Nanobody variants against a cyanobacterial DUF4327 protein

Target, a DUF4327 domain-containing protein from Cyanophyceae: MDTAVKYDIEFIKDEARQLVSKGVVNRQQPIYTLCKYVSEREWPLFELELEKNEFLLRDRIIDLLSHERWEED

Starting nanobody (VHH): DVQLVESGGGLVQPGGSLRLSCAASGRTFDVHAMGWFRQAPGKEREFIGAIPAGSGSTHYALSEYGRFTISRDNSKNTLYLQMNSLRPEDTAVYYCAAGLLLGTILRGEETYWGQGTLVTVSS

Backbone model:
Amino acid sequence: MDTAVKYDIEFIKDEARQLVSKGVVNRQQPIYTLCKYVSEREWPLFELELEKNEFLLRDRIIDLLSHERWEED
Amino acid sequence: DVQLVESGGGLVQPGGSLRLSCAASGRTFDVHAMGWFRQAPGKEREFIGAIPAGSGSTHYALSEYGRFTISRDNSKNTLYLQMNSLRPEDTAVYYCAAGLLLGTILRGEETYWGQGTLVTVSS
Repeated sequence: MDTAVKYDIEFIKDEARQLVSKGVVNRQQPIYTLCKYVSEREWPLFELELEKNEFLLRDRIIDLLSHERWEED
Repeated sequence: DVQLVESGGGLVQPGGSLRLSCAASGRTFDVHAMGWFRQAPGKEREFIGAIPAGSGSTHYALSEYGRFTISRDNSKNTLYLQMNSLRPEDTAVYYCAAGLLLGTILRGEETYWGQGTLVTVSS
């Protein structure tokens, strides 16, 4: 799928951060909640990038936005 | 209540540089992702890059090769586009855009646009 921008993990984090900041989603909600704010064409790209970075759709949004979420466990 | 006013366009020689400005109304920078597009005669509008509201990374078009830099000054509510090594094919009307998210700007959905500023690159 050709896109104007690279849908990398930083793009996903920036989008998620904005949605949390605006109160549209809660940090305790699962990552899959983001699909409501991503177009049908873009969502598969988000899923692929999340999988590449070892995030599960059922992980919490706070886990996506934190680089320290489980490293010490 | 989002108003965007571009400025800084004009005639520039190939190899030259130009900095475009986009003055944004109110608290636009706190709430909206912002970006730059351009449209050359007879072509579709082209994404250049965008930056999220608040903190975050600048996201440039895949076709961008490092000649353009997007930055902002929150104290002045102004977004900038620094263009270096300009070429005749950079001739276009350059538009500032604001939207809820980076994705909405990329799709042109629920996006606020400025009036545009013309950049002409010609010797």

The site centred on a target helix running through Glu10 to Lys22. In the starting binder, CDR2 lay against Glu10, Phe11, Asp14 and Gln18 of this helix, and CDR1 reached Lys22. CDR3 met the helix around Glu15 and extended to the target's Val5, Ser39 and Glu42, while the framework touched the target's N-terminal loop. Residues are numbered sequentially along each chain, with no antibody scheme.

All structures and binding outcomes here were computed, and none was measured. Each mutant was made from the best design so far, called the incumbent, and compared with it.

The L102W change in CDR3 made predicted binding much weaker. Leu102 had rested against the target's Phe11 and Glu15, with a backbone hydrogen bond to Glu15. The mutant could not be placed reliably on the target, so its contacts were unknown, but the indole may have been too bulky for a space that fitted leucine. The starting design remained the incumbent.

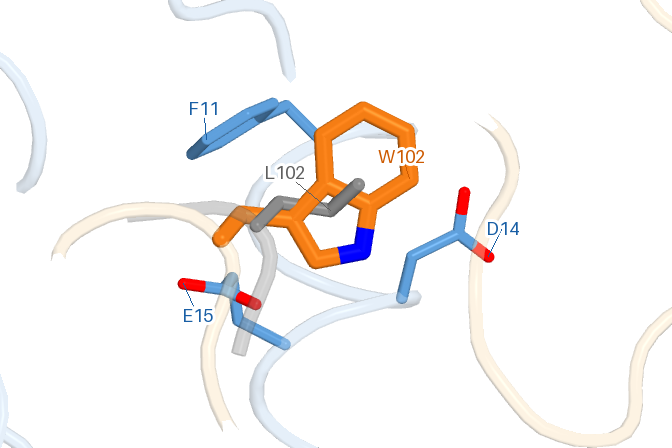
L102W is laid onto the earlier pose, with the old side chain in gray, the new one in orange and target residues Phe11, Asp14 and Glu15 in blue. Dashes in these pictures mark polar contacts in a single prediction; a bond that most other predictions lack is treated as absent in the text.

With G103L, one residue further along, predicted binding was stronger. Glycine had offered only a backbone hydrogen bond to the target's Glu15. Leucine kept that bond and added packing against Tyr7, Phe11 and Glu15, probably covering aromatic surface that glycine had left open. This mutant became the incumbent.

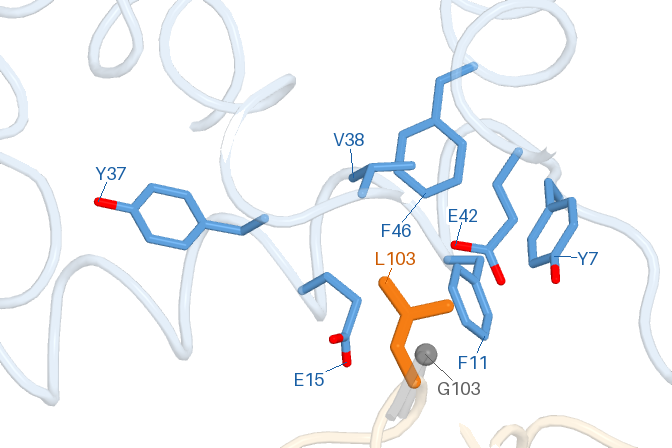
G103L is shown among target residues Tyr7, Phe11, Glu15, Tyr37, Val38, Glu42 and Phe46.

G56Y, in CDR2, gave weaker predicted binding and was dropped. Gly56 had only grazed the target's Asp14 and Arg17, and tyrosine found no lasting contact. The binder also lost the backbone hydrogen bond from its Ser57 to Asp14 and the contact of its Leu106 with Val5. The loop may have needed the flexibility of glycine to hold its neighbour in position.

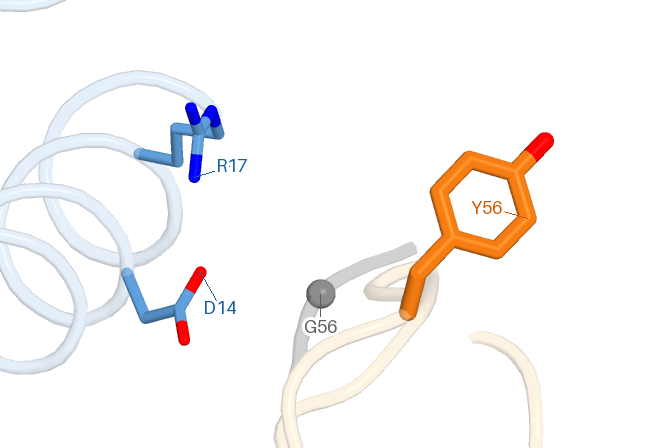
G56Y appears beside the target's Asp14 and Arg17.

A mutant combining A53V in CDR2 with L100V in CDR3 was predicted to bind more weakly. Val53 preserved the backbone hydrogen bond that alanine had made to the target's Gln18. Leu100 had lain against the target's Lys22 and bonded to it through the backbone, whereas the shorter Val100 scarcely reached Gln18 or Lys22. Framework Leu62 also stopped packing against the target's Ala4. The lost contacts suggested position 100 as the cause, but the two changes were not separated, and neither was kept.

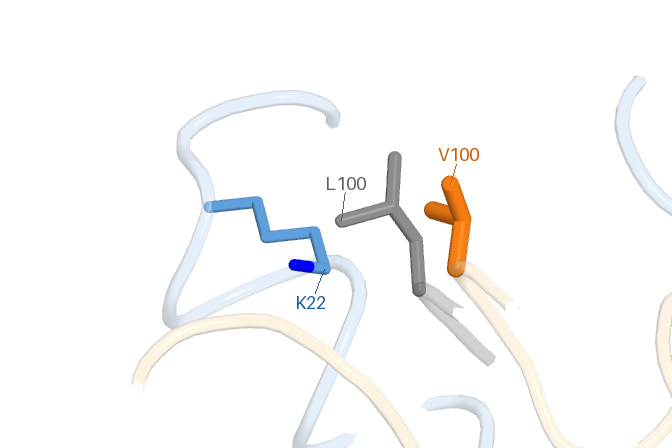
The L100V change is drawn with the target's Lys22.

Predicted binding was far weaker after L106N in CDR3. Leu106 had sat against the target's Val5 and Phe11, both nonpolar, and the mutant yielded no dependable model of the complex. Asparagine is close to leucine in size, so the likely problem was its amide, which is costly to bury without hydrogen-bond partners. Leucine stayed.

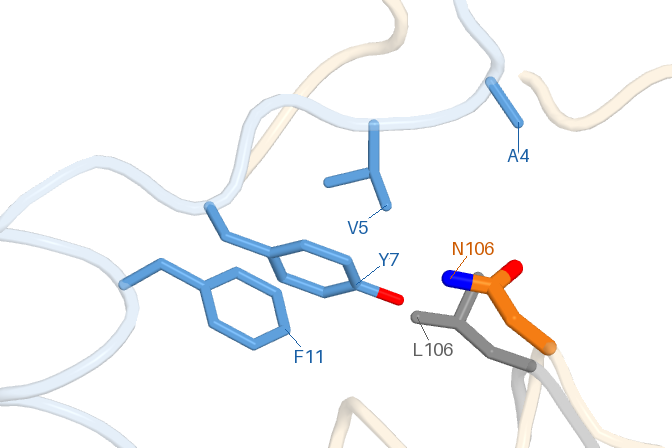
L106N is shown with target residues Ala4, Val5, Tyr7 and Phe11.

Together, the CDR2 changes A53Q and S57K led to stronger predicted binding. Gln53 retained the backbone bond to the target's Gln18, and its longer polar side chain also leaned on Gln18 and formed hydrogen bonds with Ser21 and Lys22. Lys57 kept serine's backbone bond to the target's Asp14, while adding contact with Glu10 and a salt bridge to Asp8, a plausible match for this acidic stretch. Elsewhere, binder Leu101 gained contact with Gln18, and binder Phe47 lost contact with Val5. Neither change could be credited alone, and both passed into the new incumbent.

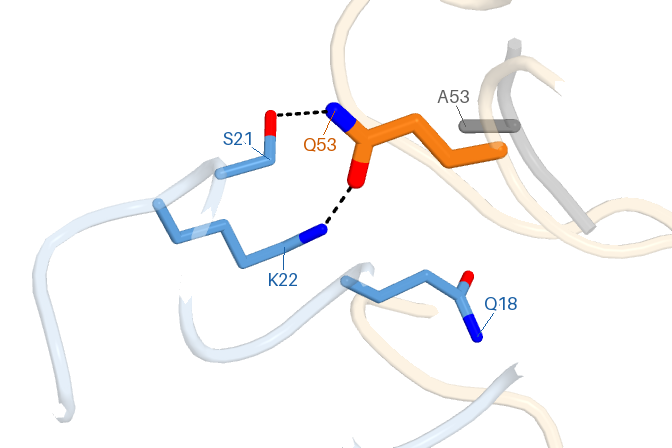
A53Q appears with Gln18, Ser21 and Lys22 of the target.

P52T, also in CDR2, left predicted binding much weaker and was discarded. Pro52 had nestled against the target's Asp14 and Gln18, a helical turn apart. No trustworthy placement emerged for the mutant. Proline restricts the backbone as well as supplying a compact ring, so its removal may have altered both the shape of the loop and its packing.

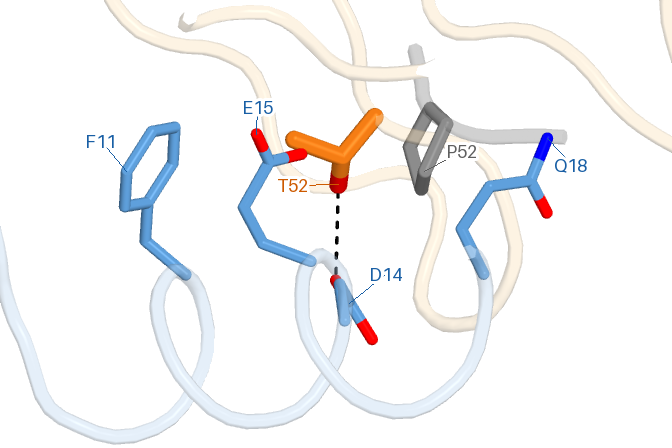
P52T is drawn with target residues Phe11, Asp14, Glu15 and Gln18.

For L101Y in CDR3, predicted binding was essentially unchanged. Leucine had covered the target's Glu15, Gln18 and Leu19, and tyrosine shifted along the helix to Gln18, Leu19 and Lys22. The binder lost the salt bridge from its Lys57 to Asp8 and the packing of its Leu102 against Glu15. The ring seemed to trade one set of contacts for another of similar worth, and the incumbent kept Leu101.

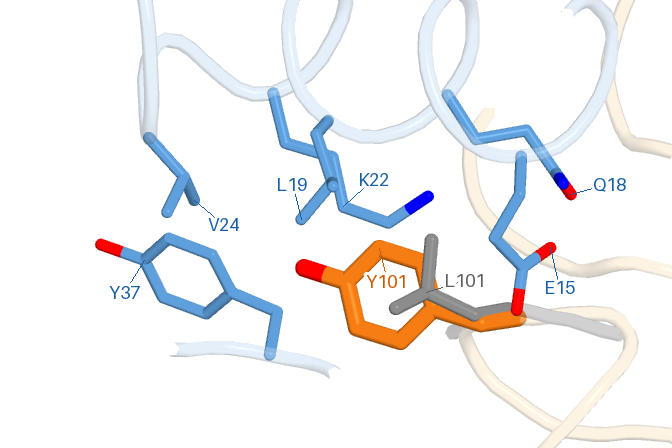
L101Y is shown near the target's Glu15, Gln18, Leu19, Lys22, Val24 and Tyr37.

The P52Y mutant had far weaker predicted binding. Like proline, tyrosine touched the target's Asp14 and Gln18, and it added packing and hydrogen bonds with Glu15. Binder His32 picked up Gln18 and Lys22, and binder Phe47 regained Val5. However, the binder's Val31 lost its backbone bond to Lys22, and its Gln53 lost both backbone bonding and packing with Gln18. The large ring apparently made its contacts by displacing its neighbours, and the change was rejected.

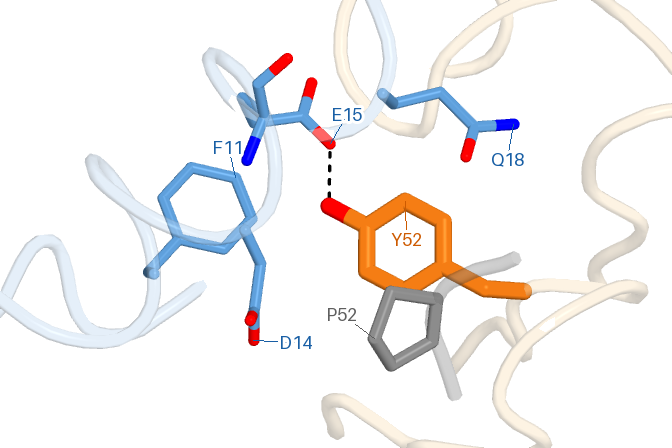
P52Y appears alongside target residues Phe11, Asp14, Glu15 and Gln18.

L100W in CDR3 made predicted binding stronger. Leucine had contacted only the target's Lys22. Tryptophan kept that packing and the backbone hydrogen bond, and spread onto Leu19, Val24 and Tyr37 as well. Its broad indole probably covered a hydrophobic patch beyond the reach of leucine, consistent with the sparse contacts of valine earlier. The salt bridge from binder Lys57 to Asp8 disappeared, yet this mutant took over as the incumbent.

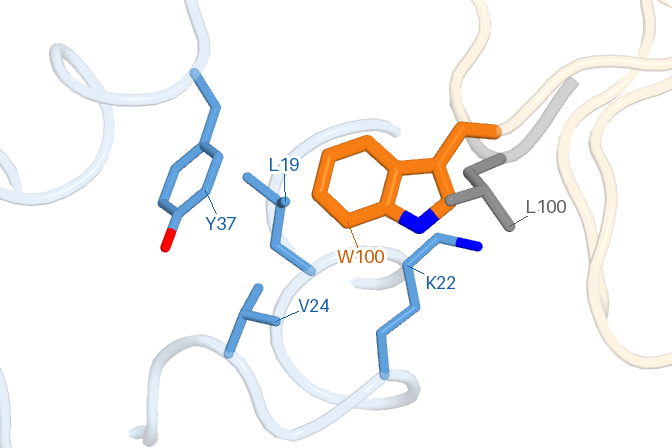
L100W is drawn with the target's Leu19, Lys22, Val24 and Tyr37.

With P52S, predicted binding became much weaker. Serine still touched the target's Gln18 but replaced proline's packing on Asp14 with a hydrogen bond. Nearby, binder Lys57 lost its backbone bond to Asp14, and binder His59 came away from Glu10. Small, branched and aromatic replacements had now all fared badly, which suggested that proline itself organised CDR2. It was retained.

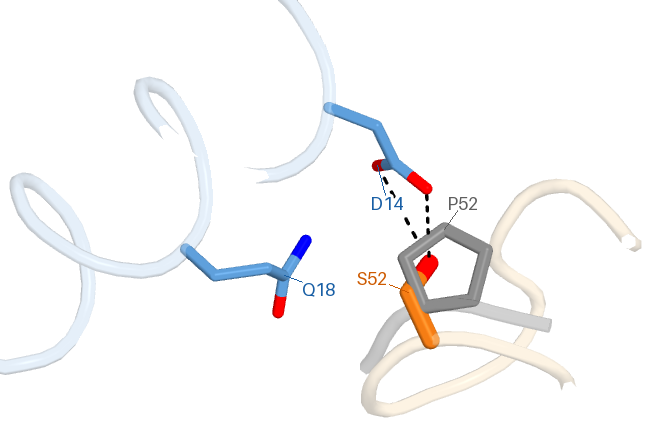
P52S is shown next to target residues Asp14 and Gln18.

Pairing P52T with L101N produced far weaker predicted binding, and neither change was carried forward. Thr52 held on to the target's Asp14 but not Gln18. Asn101 hydrogen-bonded to Glu15 and lay against Glu15 and Gln18, without leucine's contact with Leu19. Binder Ser55 gained a hydrogen bond to Asp14, while binder Gln53 lost its hold on Gln18 and its bond to Lys22. Since P52T had already been very damaging alone, this mutant said little about asparagine.

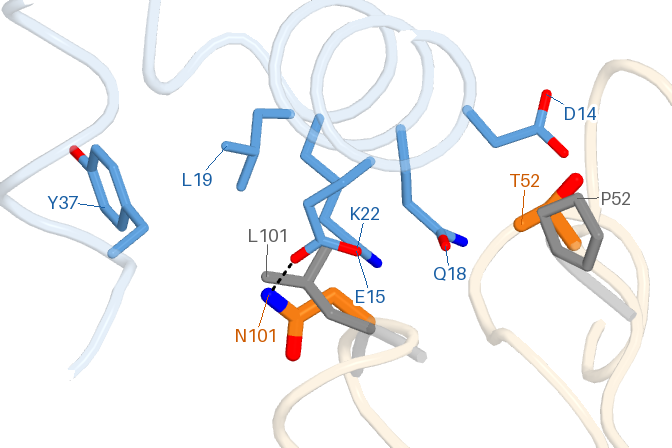
L101N and P52T appear with the target's Asp14, Glu15, Gln18, Leu19, Lys22 and Tyr37.

The single change L101K was predicted to bind much more weakly than the incumbent. Lysine formed a salt bridge with the target's Glu15 and a hydrogen bond to the backbone of Tyr37, packing against both residues, but it gave up leucine's contacts with Gln18 and Leu19. The new polar bonds probably could not repay the lost packing and the cost of drawing a charge out of water. The mutant was set aside.

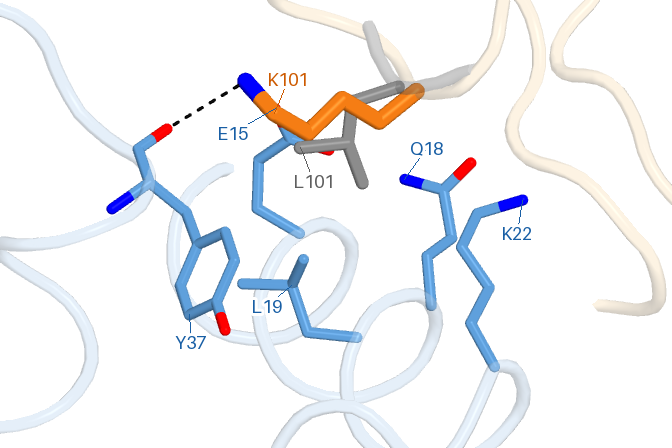
L101K is drawn among target residues Glu15, Gln18, Leu19, Lys22 and Tyr37.

Much weaker predicted binding followed H59N in CDR2. His59 had combined packing against the target's Glu10 and Phe11 with a hydrogen bond to Asp14. The position of the mutant on the target was too uncertain to read contacts from. Asparagine can mimic some of histidine's hydrogen bonding, but it may have lacked the necessary reach and flat surface, and histidine stayed.

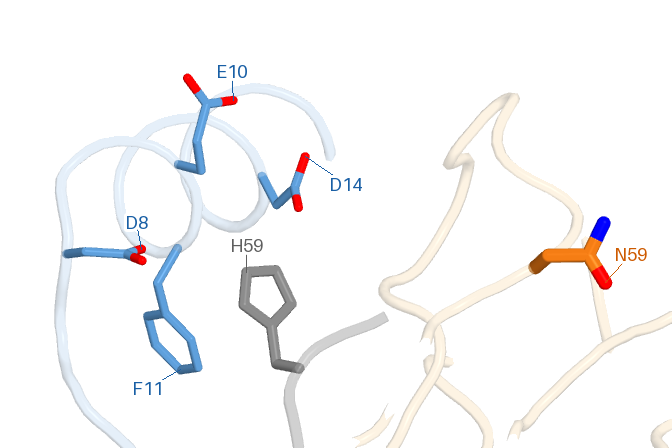
H59N is overlaid on the earlier pose with the target's Asp8, Glu10, Phe11 and Asp14.

When H59V was tried, predicted binding was again far weaker, and the incumbent stood. No reliable complex was obtained here either. Valine is nonpolar, and its side chain could not replace histidine's hydrogen bond to the target's Asp14. Taken with the asparagine result, this suggested that the position needed ring packing and hydrogen bonding together.

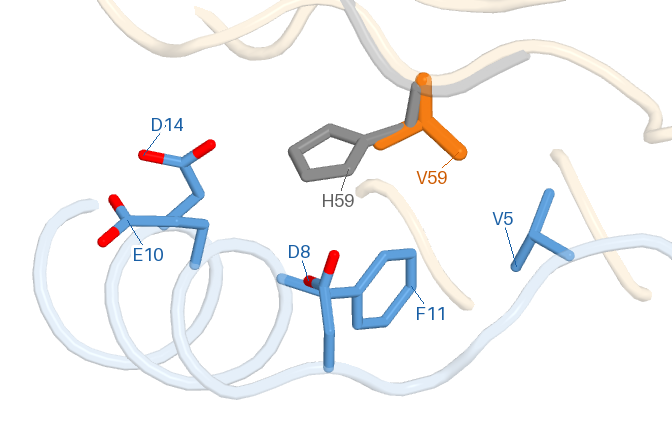
H59V is overlaid on the earlier pose with target residues Val5, Asp8, Glu10, Phe11 and Asp14.

L101Q resulted in weaker predicted binding and was not adopted. Glutamine lay against the target's Glu15 and hydrogen-bonded to it and to the backbone of Tyr37, while binder Gln53 gained packing on Lys22. As with lysine, leucine's contacts with Gln18 and Leu19 were lost. The penalty was smaller, perhaps because a neutral amide is easier to bury than a charge.

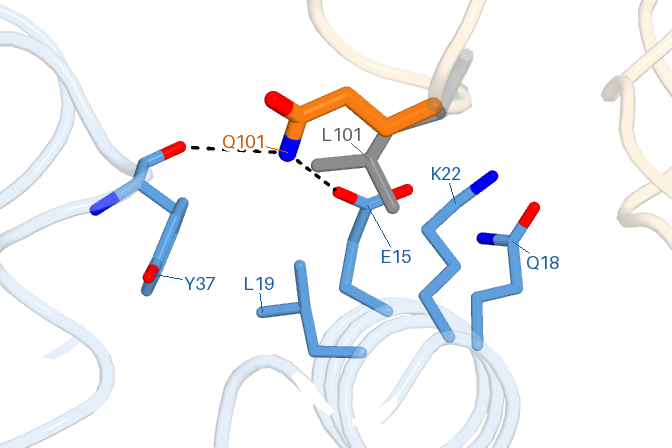
L101Q is shown with Glu15, Gln18, Leu19, Lys22 and Tyr37 of the target.

The best design overall carried A53Q, S57K, L100W and G103L. Its predicted binding was much stronger than that of the start, and its interface was modelled with confidence.

Its sequence was: DVQLVESGGGLVQPGGSLRLSCAASGRTFDVHAMGWFRQAPGKEREFIGAIPQGSGKTHYALSEYGRFTISRDNSKNTLYLQMNSLRPEDTAVYYCAAGWLLLTILRGEETYWGQGTLVTVSS

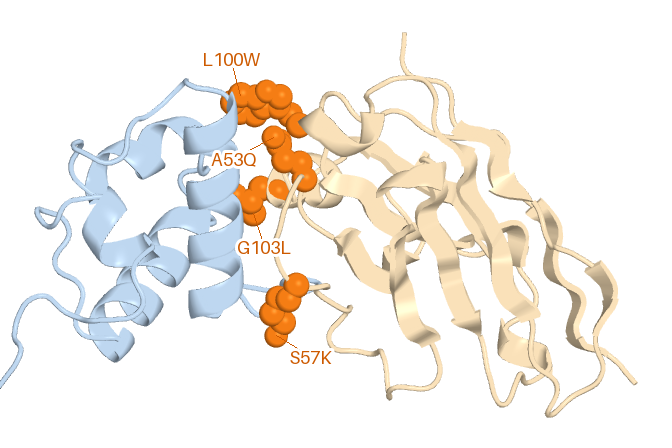
The whole final complex is shown with the target in pale blue, the binder in pale orange and the side chains changed from the start as orange spheres.

Against this target, the predictions favored a hydrophobic CDR3 with side chains sized to each position. Binder position 100 suited a broad aromatic over the target's Leu19, Lys22, Val24 and Tyr37. Position 103 suited leucine, which in the final model lay against Tyr7, Phe11, Val38, Glu42 and Phe46. Leucine was also preferred at 102 and 106, both on the target's Phe11. Position 101 accepted leucine or tyrosine, the side chains that kept contact with both Gln18 and Leu19.

In CDR2, the predictions favored proline at 52, glycine at 56 and histidine at 59, with the long polar pair Gln53 and Lys57 supported only jointly. Hydrogen bonds from the binder's backbone to the target's Asp14, Glu15, Gln18 and Lys22 ran along the helix. Framework Phe47 and Leu62 on the target's N-terminal loop, and a salt bridge from binder Arg107 to Glu42, completed the interface, although those positions were never varied. The changes to avoid were tryptophan at 102, tyrosine at 56, lysine or an amide in place of the leucines tested with them (101 for lysine and glutamine, 106 for asparagine), and every replacement tried at 52 or 59. A new hydrogen bond or salt bridge did not strengthen predicted binding when it came at the expense of packing on the target helix.